Antibody Fv variants against a Pseudomonas DUF3305 domain-containing protein

A loop glutamate stood out on this DUF3305 domain-containing protein from Pseudomonas, because both chains of the starting antibody Fv converged on it. The site also included acidic and hydrophobic patches on the target's strands. All structures and binding effects here come from computation, not measurement.

Target sequence: MKKLEFELQPLRVPSDWTITINNLYEIELTPETAHWFSSSVLLGGARQSTGYCFDSRVEPEGDPKGEFVVEFLTIKYDRKGEPIGDSAKTLEIFRTTCKKKYIEKIEQYMREN

Starting Fv: VH: QVQLQESGPGLVKPSETLSLTCTVSGFSISEYKLHWVRQAPGKGLEWLGVIFPFGFAFYNTPFTSRLTISVDTSKNQFSLKLSSVTAADTAVYYCARQENAYLEHWGQGTLVTVSS VL: EIVLTQSPDFQSVTPKEKVTITCRASQSVGSTLHWYQQKPDQSPKLLIKHASILASGIPSRFSGSGSGTDFTLTINSLEAEDAATYYCQQHYKRPFTFGQGTKLEIK

The predicted pose of the binder on its target:
Amino acid sequence: MKKLEFELQPLRVPSDWTITINNLYEIELTPETAHWFSSSVLLGGARQSTGYCFDSRVEPEGDPKGEFVVEFLTIKYDRKGEPIGDSAKTLEIFRTTCKKKYIEKIEQYMREN
Amino acid sequence: QVQLQESGPGLVKPSETLSLTCTVSGFSISEYKLHWVRQAPGKGLEWLGVIFPFGFAFYNTPFTSRLTISVDTSKNQFSLKLSSVTAADTAVYYCARQENAYLEHWGQGTLVTVSS
Amino acid sequence: EIVLTQSPDFQSVTPKEKVTITCRASQSVGSTLHWYQQKPDQSPKLLIKHASILASGIPSRFSGSGSGTDFTLTINSLEAEDAATYYCQQHYKRPFTFGQGTKLEIK
Repeated sequence: MKKLEFELQPLRVPSDWTITINNLYEIELTPETAHWFSSSVLLGGARQSTGYCFDSRVEPEGDPKGEFVVEFLTIKYDRKGEPIGDSAKTLEIFRTTCKKKYIEKIEQYMREN
Repeated sequence: QVQLQESGPGLVKPSETLSLTCTVSGFSISEYKLHWVRQAPGKGLEWLGVIFPFGFAFYNTPFTSRLTISVDTSKNQFSLKLSSVTAADTAVYYCARQENAYLEHWGQGTLVTVSS
Repeated sequence: EIVLTQSPDFQSVTPKEKVTITCRASQSVGSTLHWYQQKPDQSPKLLIKHASILASGIPSRFSGSGSGTDFTLTINSLEAEDAATYYCQQHYKRPFTFGQGTKLEIK
């Protein structure tokens, strides 16, 4: 199986956001492509200056009828730039079967925070 | 081959801090969510908390004031510290790796007894 | 907190019989509910993921069903090695929770 058969999904990422884990390709979720949506983390990102971050996956992994699940969070960092482990708070868990809505939600979150 | 193994003292005195380490192999801890789960003798499984790849954690409500989960990426280890222990904290402690939304890979577990 | 209540707590069963274990959630968990098997002195082993998907290496006599609040684990022809304690677990909303367990013994 060719690992780079598809390009990564283009995303509108503001200048100080980092996409920390990127396994999201420019394909739709279908029976033929479902195994490309099997990663434990599909897309994750952080803006360290503000402490906003997000993490996402498809549930069940690799299921063509699966649901995109995104967790939006805040964390705090210490003076050395390391995450303060007990500072994390969940802001929202968003679920959708629509890839477009999943992407739009993440892009909106990055833009607003 | 994915493996997890708990280690630490099997006996802890009341009011002291229980400290355990989970050593992993076959994967990098920076890429997975990692959990601690415990089981008191003759009782069910109790979720303690999870640590994310970036080193931040969420704890089960009763433990938020006493529990710390942390990572040491250079040693491929993550740890549990539970302060102010009592006999109620006597349990087998398991570390586990999250796959998607479930715990597929577990350590063997280690019994910690809290006794004066 | 989402409370998972299993039924029964304990069951003595004869080999080859069909066994049904239920798990009821205090609020909807969608399909993000999993089943684990635990034998004495062993760590839990994943049996069923996402309510109905058989985990790798698990015999086909095991199956799961349900969504929302009501879930069922079925063993269609019990084998002697299936004597164990069974737990449901939700991963829908933190804090993640387990059911109290169902112990199966061989009669």

Numbering runs sequentially along each chain. Binder residues are marked VH or VL, and unmarked residues, such as that glutamate, Glu61, belong to the target. Each round was compared with the baseline, the best design up to that point.

Round 1 combined VH N100S + VL H50G. VH Asn100 had hydrogen-bonded to the Val58 backbone and rested against Glu61, while VL His50 lay over Glu59 and Pro60. The variant was predicted to bind far more weakly and was dropped. No reliable pose emerged, but shortening both side chains plausibly loosened the hold on this loop.

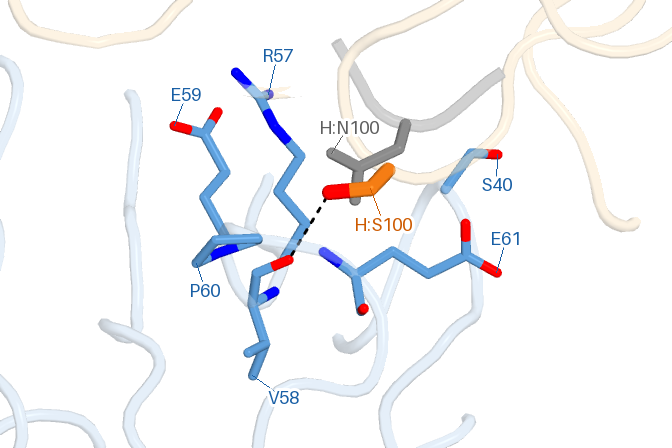
VH N100S near Val58 and Glu61, with the old side chain gray, the new one orange and target residues blue. Only one of the repeated predictions is pictured each time, with dashes for its possible hydrogen bonds; the text goes by what most predictions agree on, which may be fewer bonds.

Round 2 tried VH F56Y + VH E99R. VH Phe56 had filled a hydrophobic patch of Cys53, Leu73, Ile75 and Ala88, and VH Glu99 had grazed Ser40. Predicted affinity was lower, so the baseline stayed. VH Tyr56 traded Cys53 and Ala88 for Pro83, VH Arg99 bonded to the Ser38 backbone, and VH Tyr59 left Asp86. A hydroxyl may suit that patch poorly, though the arginine could also be responsible.

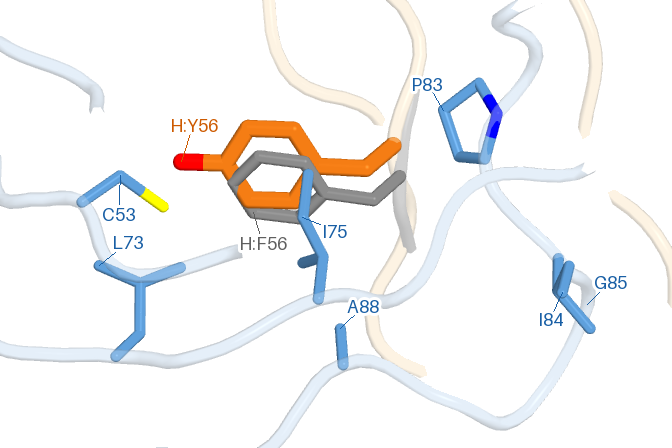
VH F56Y among Cys53, Leu73, Ile75, Pro83 and Ala88.

In round 3, VH F58W enlarged a ring that sat against Leu73, Ala88 and Lys89. This was expected to hurt binding and was not kept. Tryptophan retained those neighbors and reached Thr90, but the backbone hydrogen bond between VH Ala57 and Gly85 disappeared. The extra bulk probably nudged the adjoining backbone out of place.

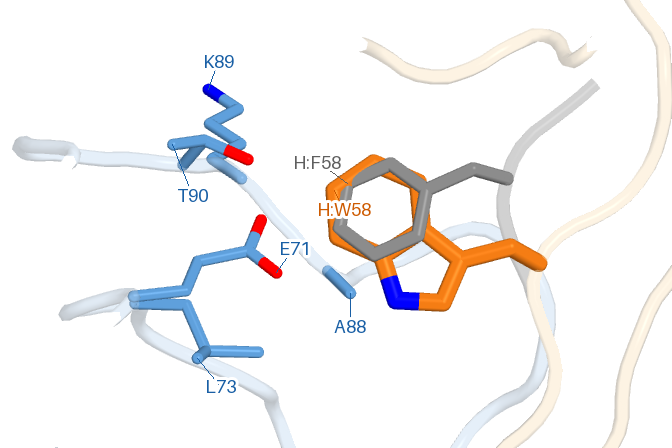
VH F58W beside Leu73, Ala88, Lys89 and Thr90.

Round 4 made VL R94S, replacing an arginine that formed a salt bridge with Glu71 and a hydrogen bond with Thr90. The edit was predicted to destabilize the complex and was discarded. The variant could not be placed with confidence, but a short, neutral serine presumably could not replace those interactions.

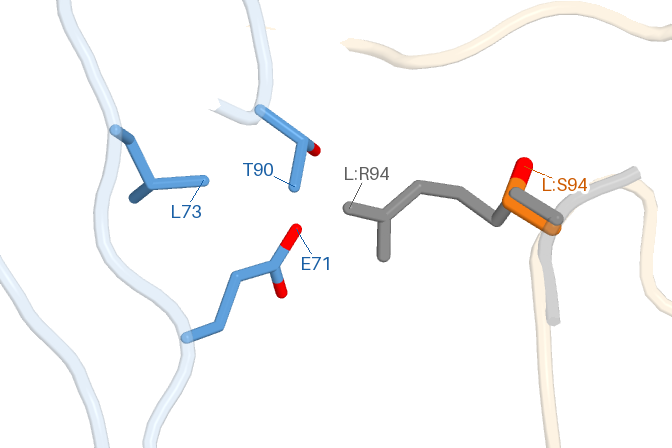
VL R94S, overlaid on the baseline's pose, near Glu71 and Thr90.

Round 5, VH F54Y + VH F58Y, added hydroxyls to the ring touching Thr20 and the ring touching Leu73, Ala88 and Lys89. The result was expected to be a much weaker binder, leaving the baseline unchanged. It gave no dependable pose. Burying unpartnered hydroxyls is one possible cost, though neither edit was tested alone.

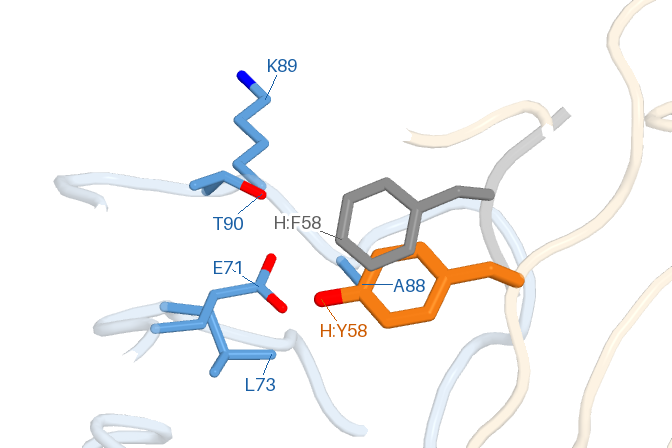
VH F58Y near Leu73, Ala88 and Lys89.

Round 6 paired VH F54M + VL S31R. VH Phe54 had leaned on Thr20, whereas VL Ser31 had no consistent target contact. Predicted affinity was far higher, and this became the baseline. VH Met54 settled against Ala46, while VL Arg31 found no lasting partner. Flexible methionine may fit better than a ring, and arginine may add long-range attraction to the acidic site, but their shares could not be separated.

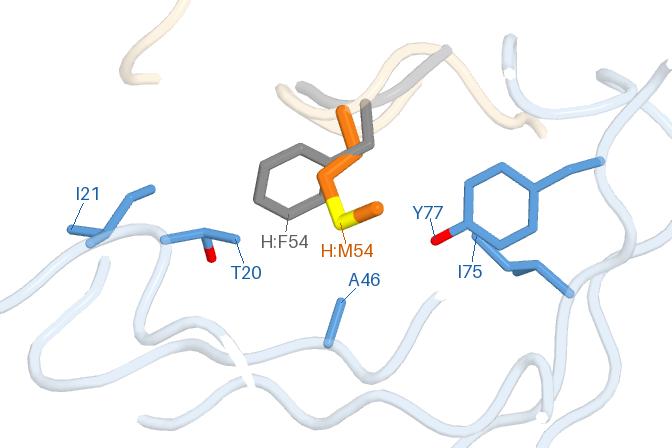
VH F54M near Thr20 and Ala46.

In round 7, VH F56Y + VH A57Q altered the phenylalanine in the hydrophobic patch and the alanine whose backbone bonded to Gly85. The pair was predicted to bind more weakly and was set aside. Both positions kept their contacts, and the glutamine added packing against Gly85, so contacts did not explain the loss. The shared edit with round 2 casts suspicion on the tyrosine.

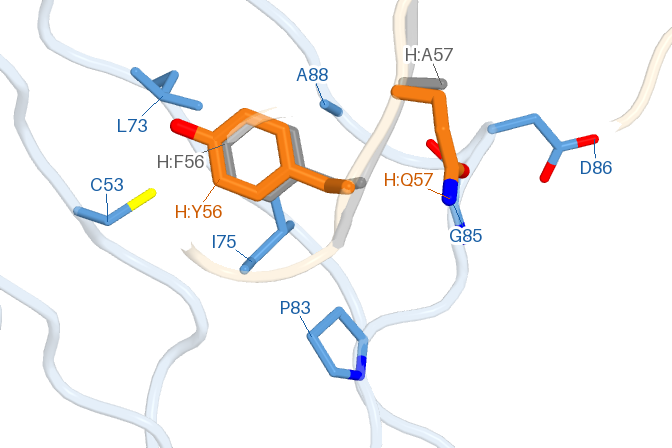
VH F56Y + VH A57Q around Leu73, Ile75 and Gly85.

Round 8 introduced VH E99D + VH E104G in CDR-H3, where VH Glu99 had brushed Ser40 and VH Glu104 had no regular partner on the target. These edits were expected to help, and both were carried forward. VH Asp99 still only skimmed Ser40, but VL His50 gained a hydrogen bond to Glu61. Less negative charge facing an acidic site, or a shift in loop shape, may account for the gain.

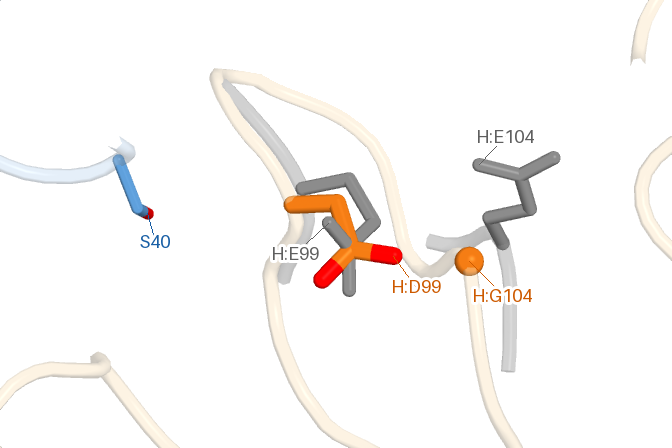
VH E99D + VH E104G, shown with Ser40.

Round 9 tested VH E31H at a position lightly touching Ser40 and Val41. Predicted affinity was essentially unchanged, and the glutamate stayed. Histidine made only glancing contact with Ile21 and Val41, suggesting a peripheral position.

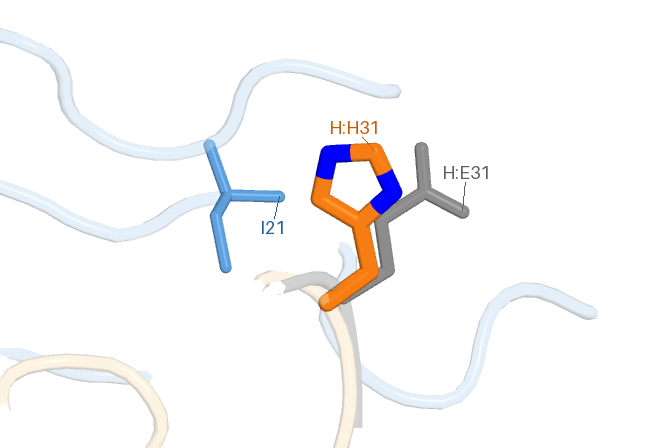
VH E31H near Ile21.

Round 10 brought VH N100W + VH Y102K. VH Asn100 had bonded to Ser40 and the Val58 backbone, VH Tyr102 had bonded to Glu61, and both lay against that glutamate. The edits were predicted to destabilize the complex greatly and were dropped. Tryptophan spread across Phe37, Ser38, Val58, Pro60 and Glu61, and lysine formed a salt bridge with Glu61. Those gains apparently could not repay the original hydrogen bonds, lost along with the one from VL His50.

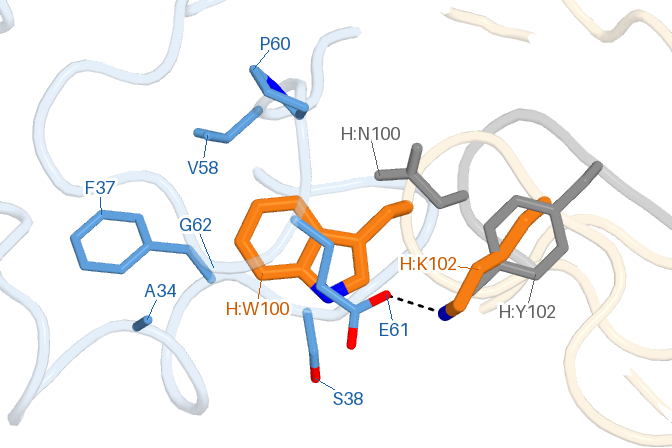
VH N100W + VH Y102K beside Phe37, Ser38, Val58 and Glu61.

In round 11, VH F52N removed a ring resting on Asp55. This variant was expected to be a far weaker binder and was not retained. Asparagine hydrogen-bonded to Asp55, but VH Tyr32 left Ser40, VH Met54 left Ala46, and VL His50 lost its bond to Glu61. Such scattered losses suggest that the ring helped seat the whole Fv.

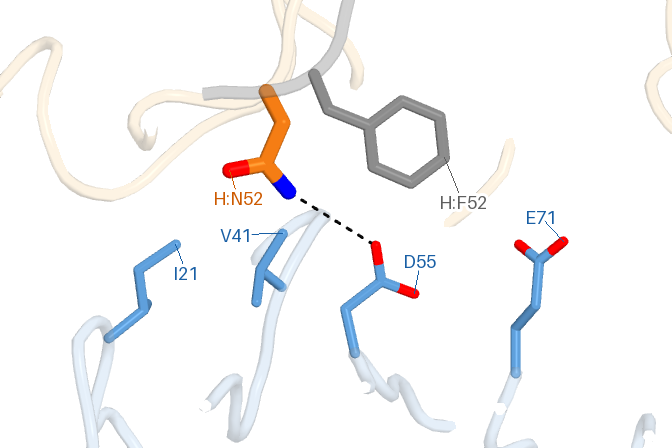
VH F52N near Val41, Asp55 and Glu71.

Round 12 applied VH K33W + VH A57H. VH Lys33 had formed a salt bridge with Asp55, despite the like charge of Arg57 nearby, and VH Ala57 had paired with the Gly85 backbone. Predicted affinity was much lower, so the baseline held. Tryptophan hydrogen-bonded to Asp55 and histidine engaged Gly85 and Asp86, while VH Tyr59 lost Asp86 and VL His50 lost its Glu61 bond. The missing salt bridge is a plausible cause, though it was not isolated.

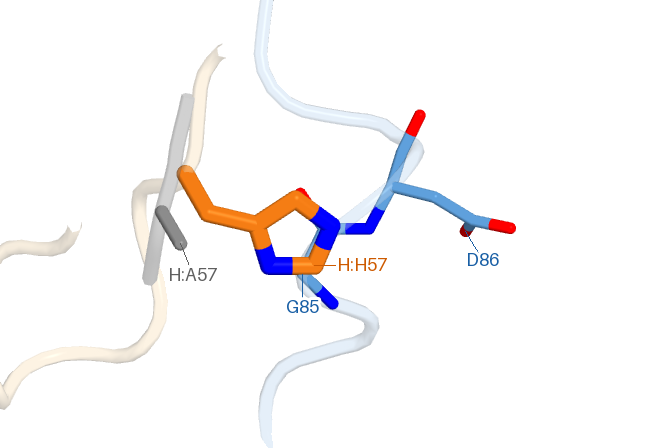
VH A57H beside Gly85 and Asp86.

Round 13, VH M54I + VH D99E, changed the methionine on Ala46 and the aspartate grazing Ser40. It was predicted to bind about as tightly, and the baseline was kept. Isoleucine touched Thr20, VH Glu99 made a backbone hydrogen bond with Ser40, and VL Thr32 lost its bond to Glu59. Gains and losses may have cancelled.

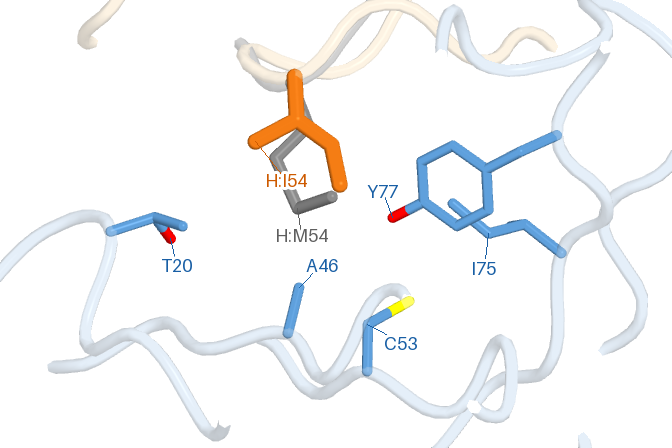
VH M54I near Thr20, Ala46 and Cys53.

Round 14 made VH P53Y, replacing a proline that touched Ile21. The edit was predicted to stabilize the complex and joined the baseline. Tyrosine covered Thr20, Ile21, Val41 and Asp55 and hydrogen-bonded to Asp55, while VH Met54 moved from Ala46 to Cys53. The ring likely filled spare space, with a carboxylate ready to accept its hydroxyl.

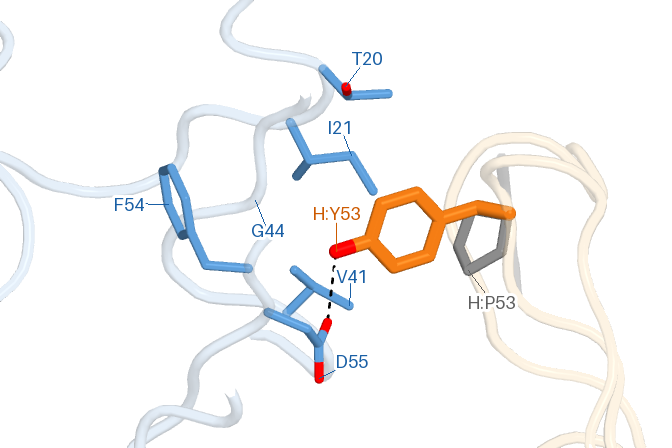
VH P53Y among Thr20, Ile21, Val41 and Asp55.

Round 15 tried VH F52Y + VH N100I, changing the ring on Asp55 and the asparagine bonded to Ser40 and Val58. The combination was expected to hurt and was left out. Tyrosine added a hydrogen bond to Glu71, and isoleucine kept the Ser40 backbone bond but lost the Val58 one. VL His50 also lost its bond to Glu61. Removing the amide may have outweighed the new bond.

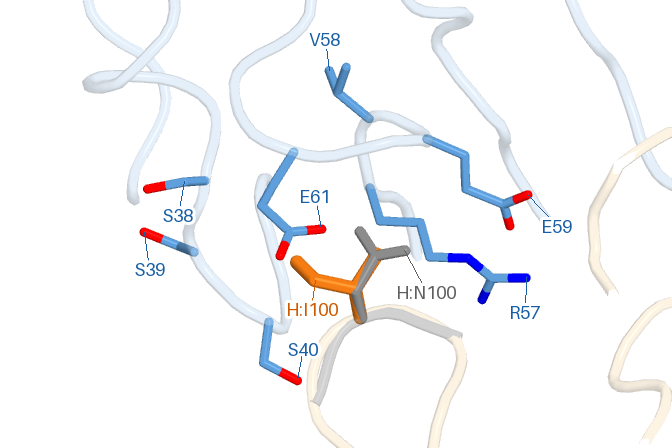
VH N100I near Ser40, Val58 and Glu61.

The best design overall came from round 14 and carried VH P53Y + VH F54M + VH E99D + VH E104G + VL S31R. It had a confidently modelled interface and was predicted to bind far more tightly than the start.

Final Fv: VH: QVQLQESGPGLVKPSETLSLTCTVSGFSISEYKLHWVRQAPGKGLEWLGVIFYMGFAFYNTPFTSRLTISVDTSKNQFSLKLSSVTAADTAVYYCARQDNAYLGHWGQGTLVTVSS VL: EIVLTQSPDFQSVTPKEKVTITCRASQSVGRTLHWYQQKPDQSPKLLIKHASILASGIPSRFSGSGSGTDFTLTINSLEAEDAATYYCQQHYKRPFTFGQGTKLEIK

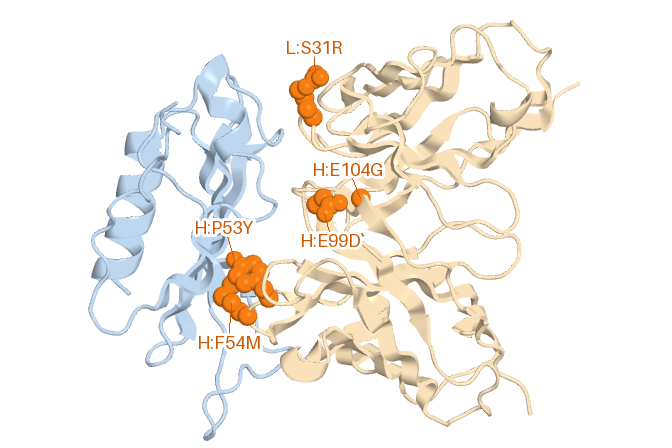
The final complex, with the target pale blue, the binder pale orange and side chains that differ from the start as orange spheres.

The predictions favored polar partners for the target's acids: VH Lys33 for Asp55, VL Arg94 for Glu71, and VH Tyr102, VL Lys49 and VL His50 around Glu61, with the VH Asn100 amide holding the Val58 backbone. For packing, they favored phenylalanine at VH 52, 56 and 58, tyrosine at VH 53, and possibly a nonaromatic hydrophobic residue at VH 54. Single edits supported the choices at VH 52, 53 and 58 and VL 94, while the rest depended on paired edits or modelled contacts. The predictions argued against tryptophan at VH 58, probably against hydroxyls on the Leu73 patch, and against giving up established hydrogen bonds or salt bridges for bulk.